An arginine projects from a helix of the Eucestoda dynein light chain, among both greasy and charged side chains. This protein was the target for a nanobody, the binder. All structures and binding effects described here were computed, and none was tested at the bench.

Target sequence: MALATQSCNCIQQDEDPCANKPRFIRHDLNEKLESFFLEMVYRACNIYDDPVELCTALKQCLDKKFGPMWHVIVGQTFGGHFEHDPKSFAYIQFKGLSFLMFKFG

Starting binder: EVQLVESGGGLVQAGGSLRLSCAASGFTVSDSLMGWYRQAPGKQRVVVASIFGPFPPEYPDSVKGRFTISRDNAKNTVYLQMNSLKPEDTAVYYCAKRTLTDSSFKYHWGQGTQVTVSS

Predicted starting complex, target first:
């Protein structure tokens, strides 16, 4: 089956294009970084279930790629108010969790 | 603009090894999810290895322990080391860049390289 030519583009086993995917609720990232952040959240959730482990893994990834002082909050429902560096804020939803990531300090 | 060129396929006896290469251009492999996929005759294309960022590589159970994905960022190249090959590993192997957007997975595919494992 030529999956790349179909509207749903399904590939068996590790991927279903019709499956739930991470999505931005809000961000100020450079557009070129959007896919990296979505993929990072998708991959982290494939490895970890626990919010604390998710925070640790995401922070390590962000710090390594973009430099230190990233902050990560993961949970089902929360409010927040904070300052952040320009172009360094992402709020993503996936698998019933909210992922708040920003650089400040 | 995005181009992926696979190489290293061929005929090998069961129990043997092959190393596939995927030379990429038009993007940086270290910033993307890169994967190897295979398609056997009459079957769907399936993932056999993927690598992204500092996260561990992922493999389906059918190849875990036998296949290893790696990348060389200086050469912008992704590799698949295939050991302990079995006849059921016979397929066309494709390298792909996956881009995840808010609504879909988008793939850029190479043209593929044939791997044939004889018993």
């Amino acid at each position: 089956m030529a999956l790349a030519t179909q509207s749903c583009n399904c590939i068996q086993q590790d991927e279903d294009p019709c499956a739930n995917k991470p999505r931005f609720i809000r961000h100020d990232l450079n557009e070129k970084l959007e896919s990296f952040f979505l993929e990072m959240v998708y991959r982290a959730c494939n490895i970890y279930d626990d919010p604390v482990e998710l925070c640790t893994a995401l922070k390590q990834c962000l710090d390594k790629k973009f430099g230190p002082m990233w902050h990560v909050i993961v949970g089902q429902t929360f409010g927040g108010h904070f300052e952040h560096d320009p172009k360094s804020f992402a709020y993503i939803q996936f698998k019933g969790l909210s992922f708040l990531m920003f650089k400040f300090g | 603009e995005v181009q992926l060129v696979e190489s290293g396929g061929g005929l090998v006896q069961a129990g043997g090894s092959l190393r596939l290469s995927c030379a990429a251009s038009g993007f940086t492999v270290s910033d993307s999810l890169m994967g190897w996929y295979r398609q056997a005759p009459g079957k769907q294309r399936v993932v056999v290895a993927s690598i992204f960022g500092p996260f561990p590589p992922e493999y389906p159970d059918s190849v875990k322990g036998r296949f290893t994905i790696s990348r060389d960022n200086a050469k912008n190249t992704v590799y698949l080391q295939m050991n302990s090959l079995k006849p059921e590993d016979t397929a066309v192997y494709y390298c792909a860049k996956r881009t995840l957007t808010d609504s879909s997975f988008k793939y850029h595919w190479g043209q593929g390289t044939q791997v044939t494992v004889s018993s």

Residues are numbered sequentially along each chain, not by an antibody scheme. The arginine, target R43, initially met binder S50, F52, F55, P56 and E58, all in CDR2. Each mutant edited the running best, at first the starting binder, and only predicted gains were carried forward.

## Mutant 1

Y107->N replaced a CDR3 tyrosine that rested against target I11. The mutant came out far behind in the prediction. Asparagine found no lasting partner, and binder F105 lost target K21 and Y42, suggesting that the tyrosine also helped position its loop.

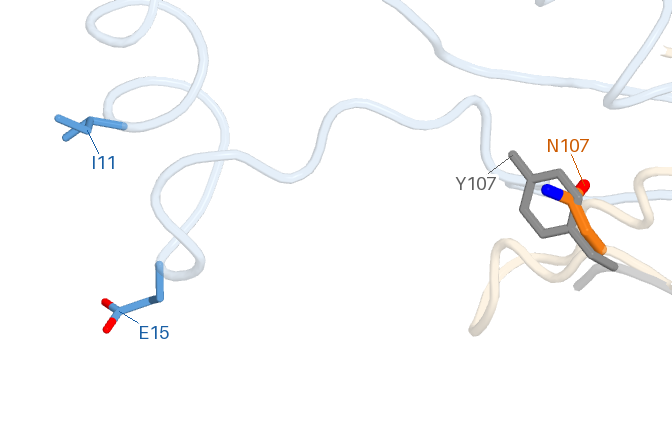
Y107->N with target I11 and E15, the old side chain in gray, the new in orange and target residues in blue. The close-ups each come from a single predicted structure, whose polar contacts are dashed; the description keeps to bonds found in a majority of the models.

## Mutant 2

S103->E added charge to CDR3 where serine had grazed target K21. It was predicted to be harmless. Glutamate only brushed target P17 and K21, probably too loosely to matter.

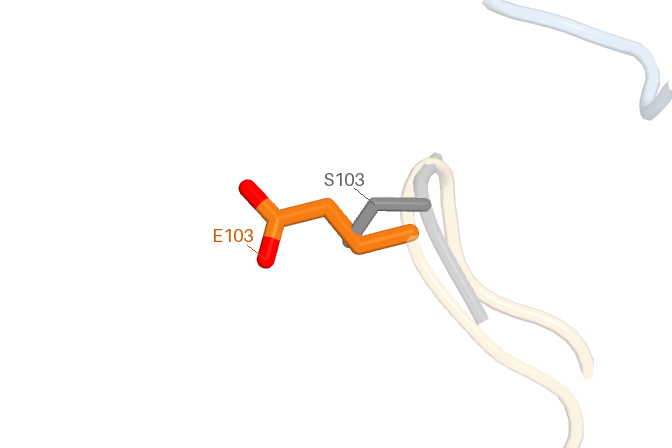
S103->E, with no target residue close enough to draw.

## Mutant 3

F52->K exchanged a CDR2 ring nestled among target F36, E39, M40 and R43. A large predicted loss followed, and the binder could not be placed reliably. Lysine presumably lacked the broad nonpolar face needed there.

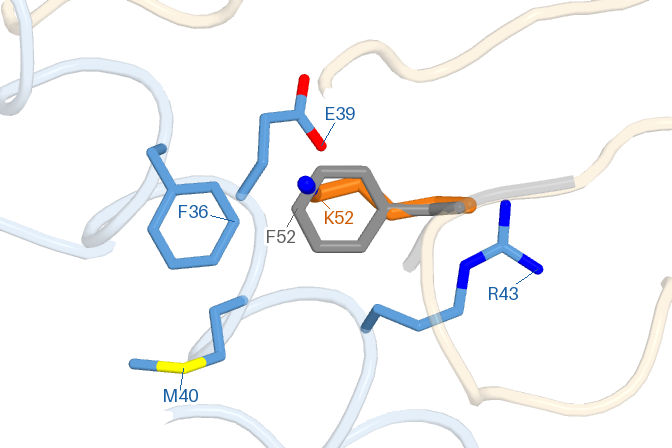
F52->K with target F36, E39, M40 and R43.

## Mutant 4

Y107->D substituted an acid for the tyrosine on target I11. It was predicted to be very harmful. Aspartate held no steady contact and the binder shifted, breaking its R98 salt bridge to target E39 and its L100 backbone hydrogen bond to target S35. Again, a short polar residue seemed unable to brace CDR3.

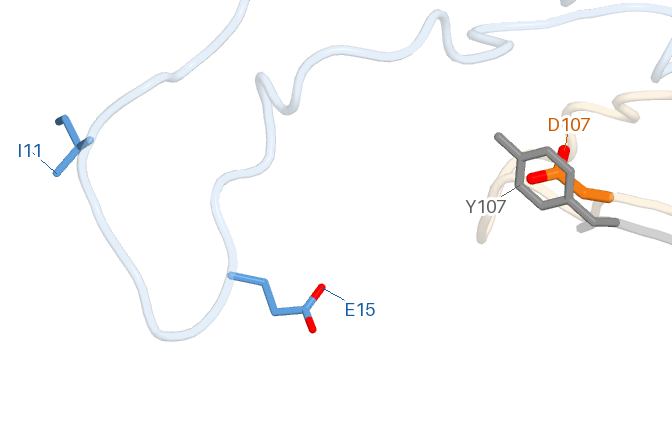
Y107->D with target I11 and E15.

## Mutant 5

L33->K changed a CDR1 leucine lying against target E39, while F55->Y added a hydroxyl to a ring touching target M40, R43, A44, I47 and C61. Together they were predicted to destabilize the complex greatly. No dependable pose emerged. Either new polar group may have been awkward to bury, but their effects could not be separated.

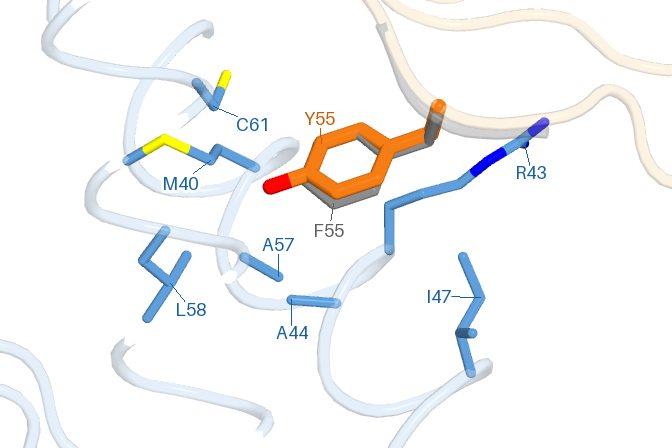
F55->Y laid onto the earlier pose, with target M40, R43, A44, I47 and C61.

## Mutant 6

S50->Y enlarged a serine hydrogen-bonded to target R43, and F105->N removed a CDR3 ring from target K21 and Y42. The pair came out behind in the prediction. Tyrosine reached target C10, while asparagine merely skimmed target D14, D16 and K21. Binder positions 50, 56 and 58 all lost interactions with target R43, a plausible part of the cost.

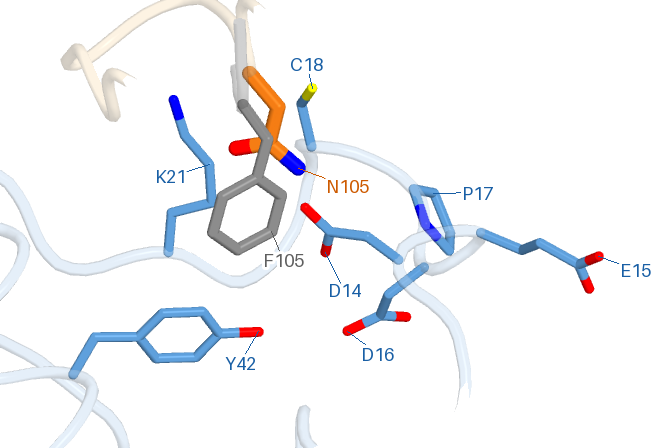
F105->N with target D14, D16, K21 and Y42.

## Mutant 7

S32->Y replaced a CDR1 serine that had no steady target partner. The result was a predicted gain, and this mutant became the running best. Tyrosine lay against target S35, apparently spanning a gap that serine was too short to fill.

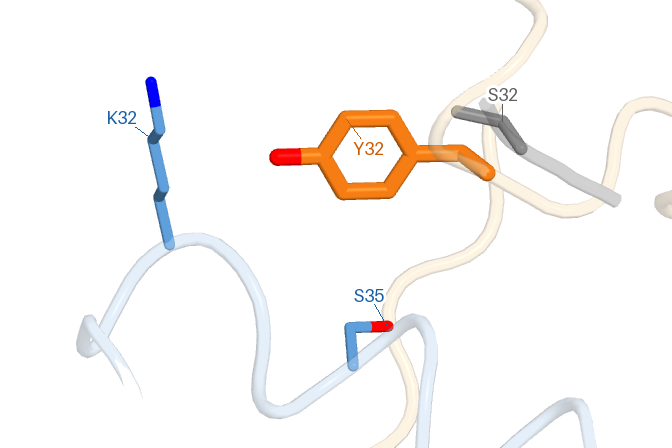
S32->Y with target K32 and S35.

## Mutant 8

F55->E put an acid in place of the ring touching target M40, R43, A44, I47 and C61. It came out ahead in the prediction and was kept. In a shifted pose, glutamate formed a salt bridge with target R43, and binder P54 reached target K64. These additions seemed to outweigh the lost ring packing and the lost hydrogen bonds from binder S50 and E58 to target R43 and N46, respectively.

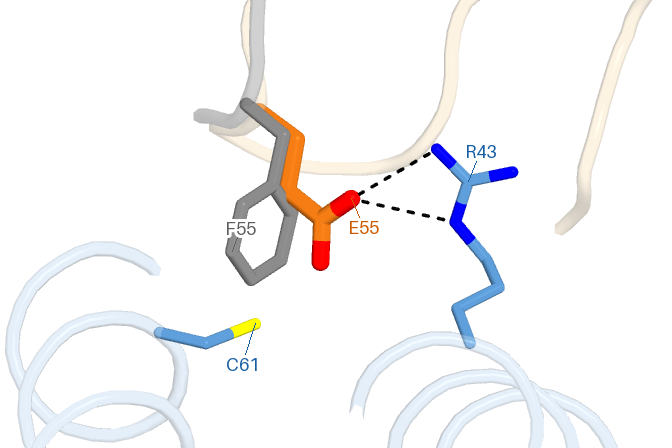
F55->E with target R43 and C61, the old binder laid onto the new pose.

## Mutant 9

L100->I reshaped a CDR3 leucine that touched target P22, L38, E39 and Y42 and made a backbone hydrogen bond to S35. The prediction was essentially unchanged. Isoleucine kept all but the P22 contact, and binder Y32 gained a hydrogen bond to the backbone of target K32. Either branched side chain apparently suited this patch.

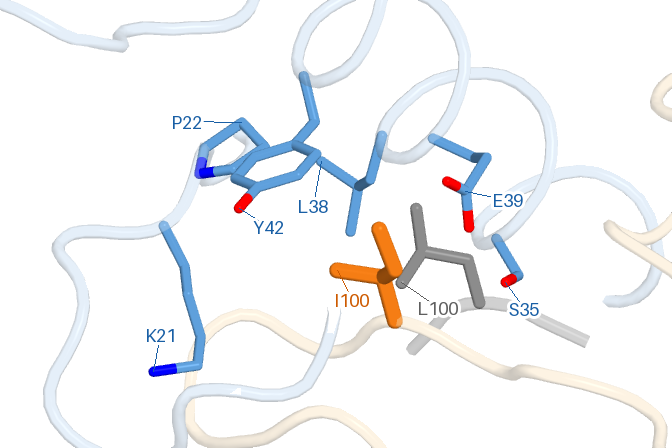
L100->I with target P22, S35, L38, E39 and Y42.

## Mutant 10

L33->H and D102->S altered residues resting on target E39 and R23, respectively. The combination was predicted to be harmful. Both contacts survived, and binder Y32 gained a hydrogen bond to the target K32 backbone, so the contacts did not explain the loss.

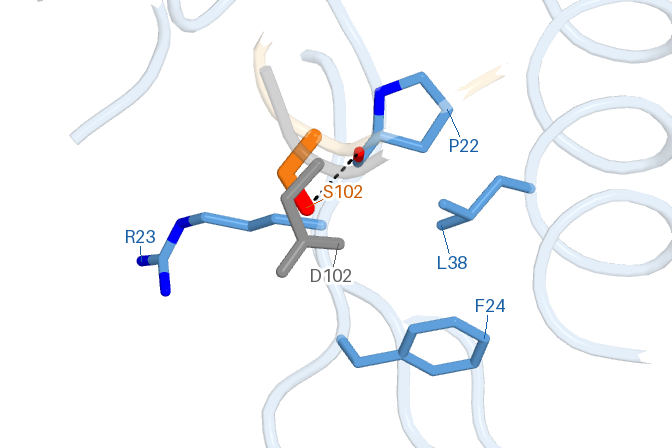
D102->S with target P22, R23, F24 and L38.

## Mutant 11

S30->N and D31->E changed two CDR1 partners of target K65, a hydrogen-bonding serine and a salt-bridging aspartate. They brought a predicted loss. Asparagine kept only the backbone hydrogen bond, while the longer glutamate turned to target K32 and L33, pairing with that lysine instead. A looser hold on K65 was the likely cost.

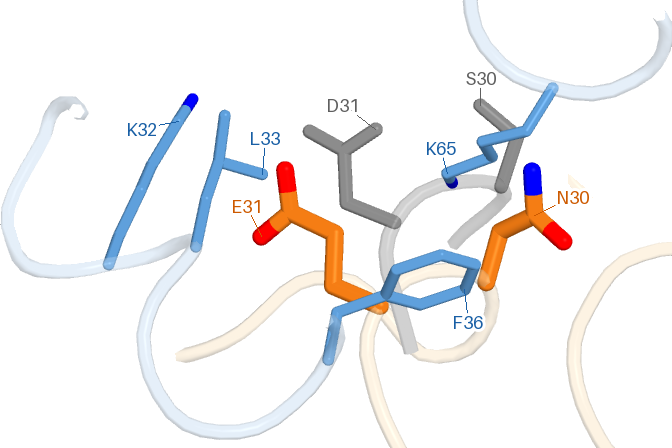
S30->N and D31->E with target K32, L33, F36 and K65.

## Mutant 12

F105->L replaced the ring lying against target E15, K21 and Y42. This mutant came out about level in the prediction. Leucine scarcely reached K21, and binder L100 lost target E39, suggesting that these contacts contributed little here.

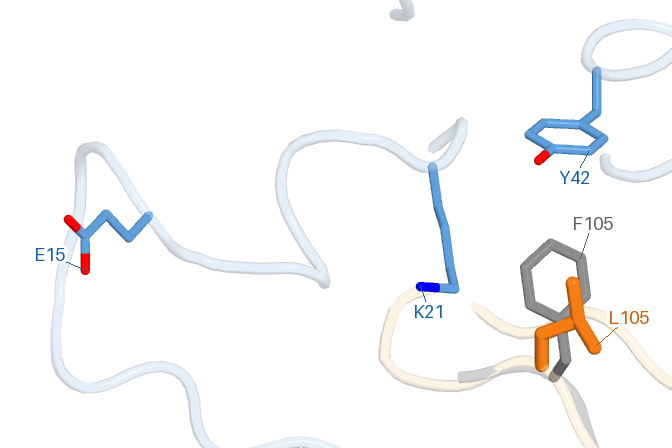
F105->L with target E15, K21 and Y42.

## Mutant 13

S103->R placed a positive charge where serine had brushed target K21. Neither gain nor loss was predicted. Arginine only grazed target D16 and K21. With both charges tolerated, this position probably faced mostly solvent.

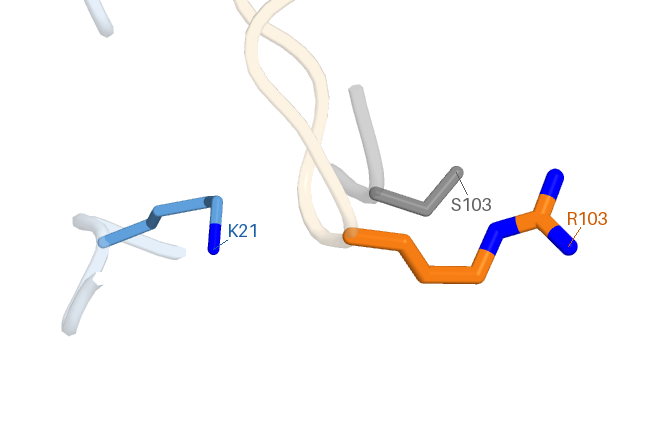
S103->R with target K21.

## Mutant 14

L33->I altered the leucine on target E39, and F52->Q replaced the ring among target F36, E39, M40 and R43. The predicted loss was large, with no trustworthy pose. Removing the ring was a likely cause, as with lysine, although isoleucine may have contributed.

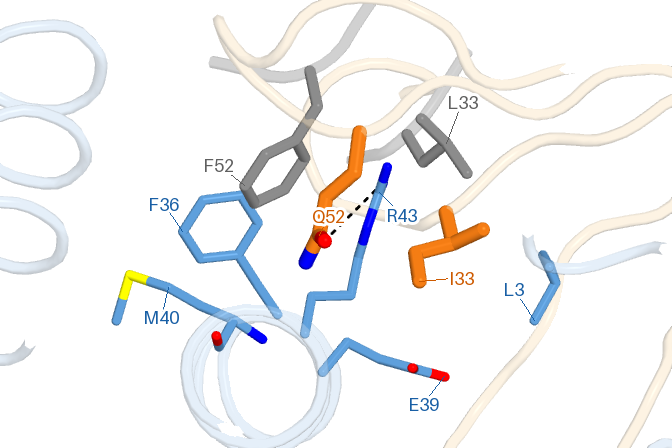
F52->Q and L33->I with target F36, E39, M40 and R43.

## Mutant 15

D31->L and E55->Y replaced acids paired with target K65 and R43, respectively. The mutant fell far behind in the prediction. The binder moved, leaving leucine faintly touching target F36 and K65 and tyrosine leaning on R43. Such packing probably could not replace the salt bridges.

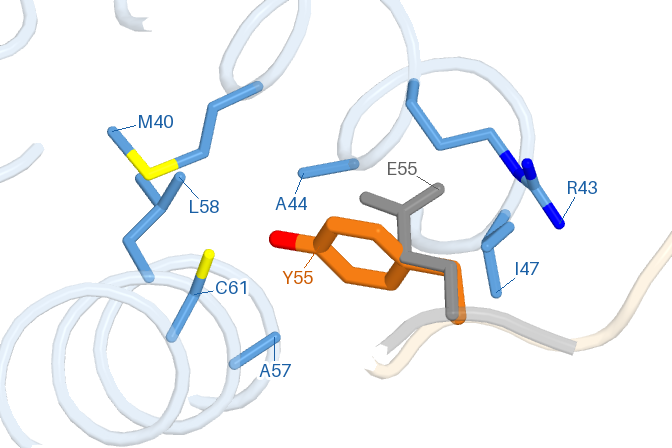
E55->Y with target M40, R43 and C61, the old binder laid onto the new pose.

## Mutant 16

D102->S changed the aspartate on target R23, and F105->Y the ring on target E15, K21 and Y42. The pair was predicted to be harmless. Serine still touched R23, while tyrosine kept K21 and hydrogen-bonded to target Q13. This tolerance of serine hinted that histidine had caused the loss in mutant 10.

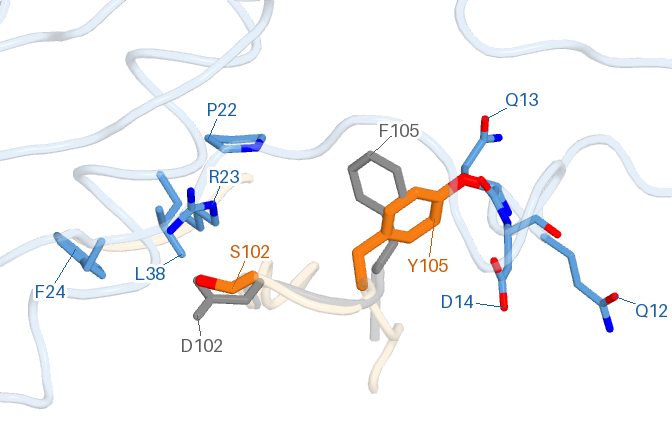
F105->Y and D102->S with target Q13, R23 and F24, the old binder laid onto the new pose.

## Mutant 17

S30->D replaced the serine hydrogen-bonded to target K65, and D102->N neutralized the aspartate on target R23. They were predicted to stabilize the complex, and both entered the running best. The new aspartate kept the backbone hydrogen bond and added a salt bridge to K65. Asparagine lay against target R23 and F24, with backbone-mediated hydrogen bonds to K21 and F24. Binder P54 also gained target F36, while binder L100 lost target P22. Charge pairing and the amide's ability to donate a hydrogen bond could each have helped, but neither edit was tried alone.

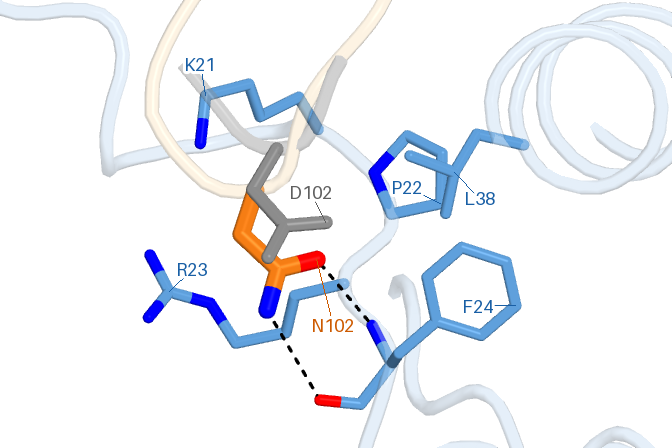
D102->N with target K21, R23 and F24.

## Mutant 18

D30->W put a bulky ring where aspartate had paired with target K65. It was predicted to be severely harmful. Tryptophan settled against target F36 and K65, the pose shifted, and binder P54 lost both. Binder R98 also approached target R43, so repulsion may have compounded the missing salt bridge.

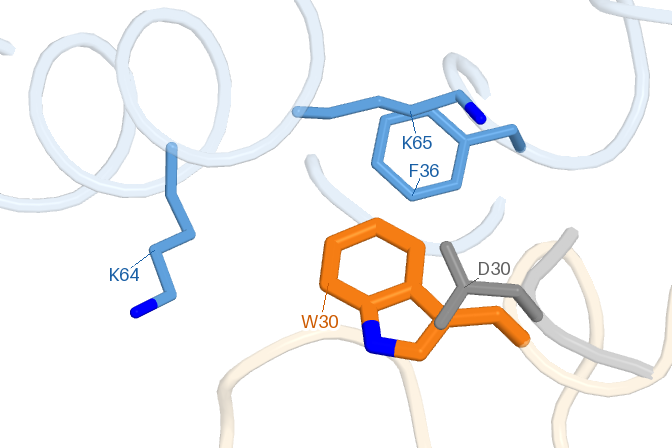
D30->W with target F36, K64 and K65.

## Mutant 19

F52->A trimmed the side chain among target F36, E39, M40 and R43 to a methyl group. The outcome was a large predicted loss. Alanine retained only R43, the binder shifted, and its N102 no longer rested on target F24. Nonpolar character without bulk was apparently insufficient.

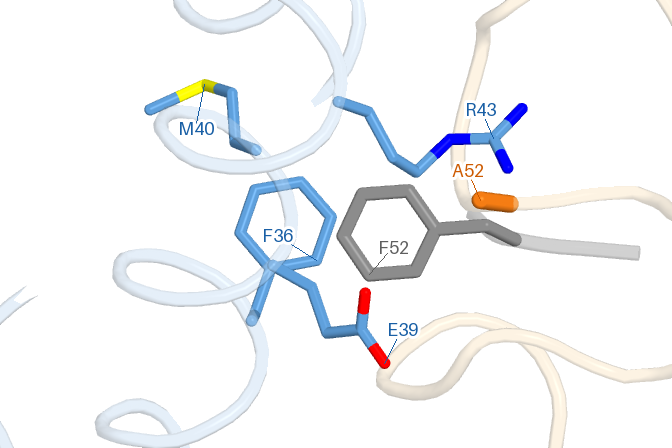
F52->A with target F36, E39, M40 and R43.

## The final design

The overall best was mutant 17, carrying S30->D, S32->Y, F55->E and D102->N. It came out far ahead of the start in the prediction, with a confidently modeled interface.

Final binder: EVQLVESGGGLVQAGGSLRLSCAASGFTVDDYLMGWYRQAPGKQRVVVASIFGPEPPEYPDSVKGRFTISRDNAKNTVYLQMNSLKPEDTAVYYCAKRTLTNSSFKYHWGQGTQVTVSS

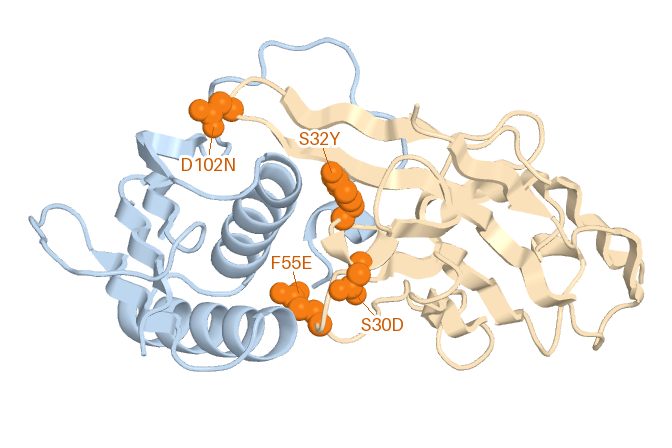
The final complex, with the target pale blue, the binder pale orange and side chains changed from the start as orange spheres.

The predictions favored an aromatic center ringed by complementary charges. Binder F52 covered target F36, E39, M40 and R43. Around it, binder D30 and D31 paired with target K65, binder E55 and E58 with target R43, and binder R98 with target E39. The favored binder also had tyrosine at 32, leucine at 33, a branched nonpolar residue at 100 against target L38 and Y42, and an amide at 102 beside the target's strand.

Binder position 103 accepted either charge, and 105 accepted leucine or tyrosine. The predictions argued against shrinking F52 or making it polar, trading the binder's salt-bridging acids for bulky neutral residues, or putting short polar residues at 107, although that position was tested only in the starting design.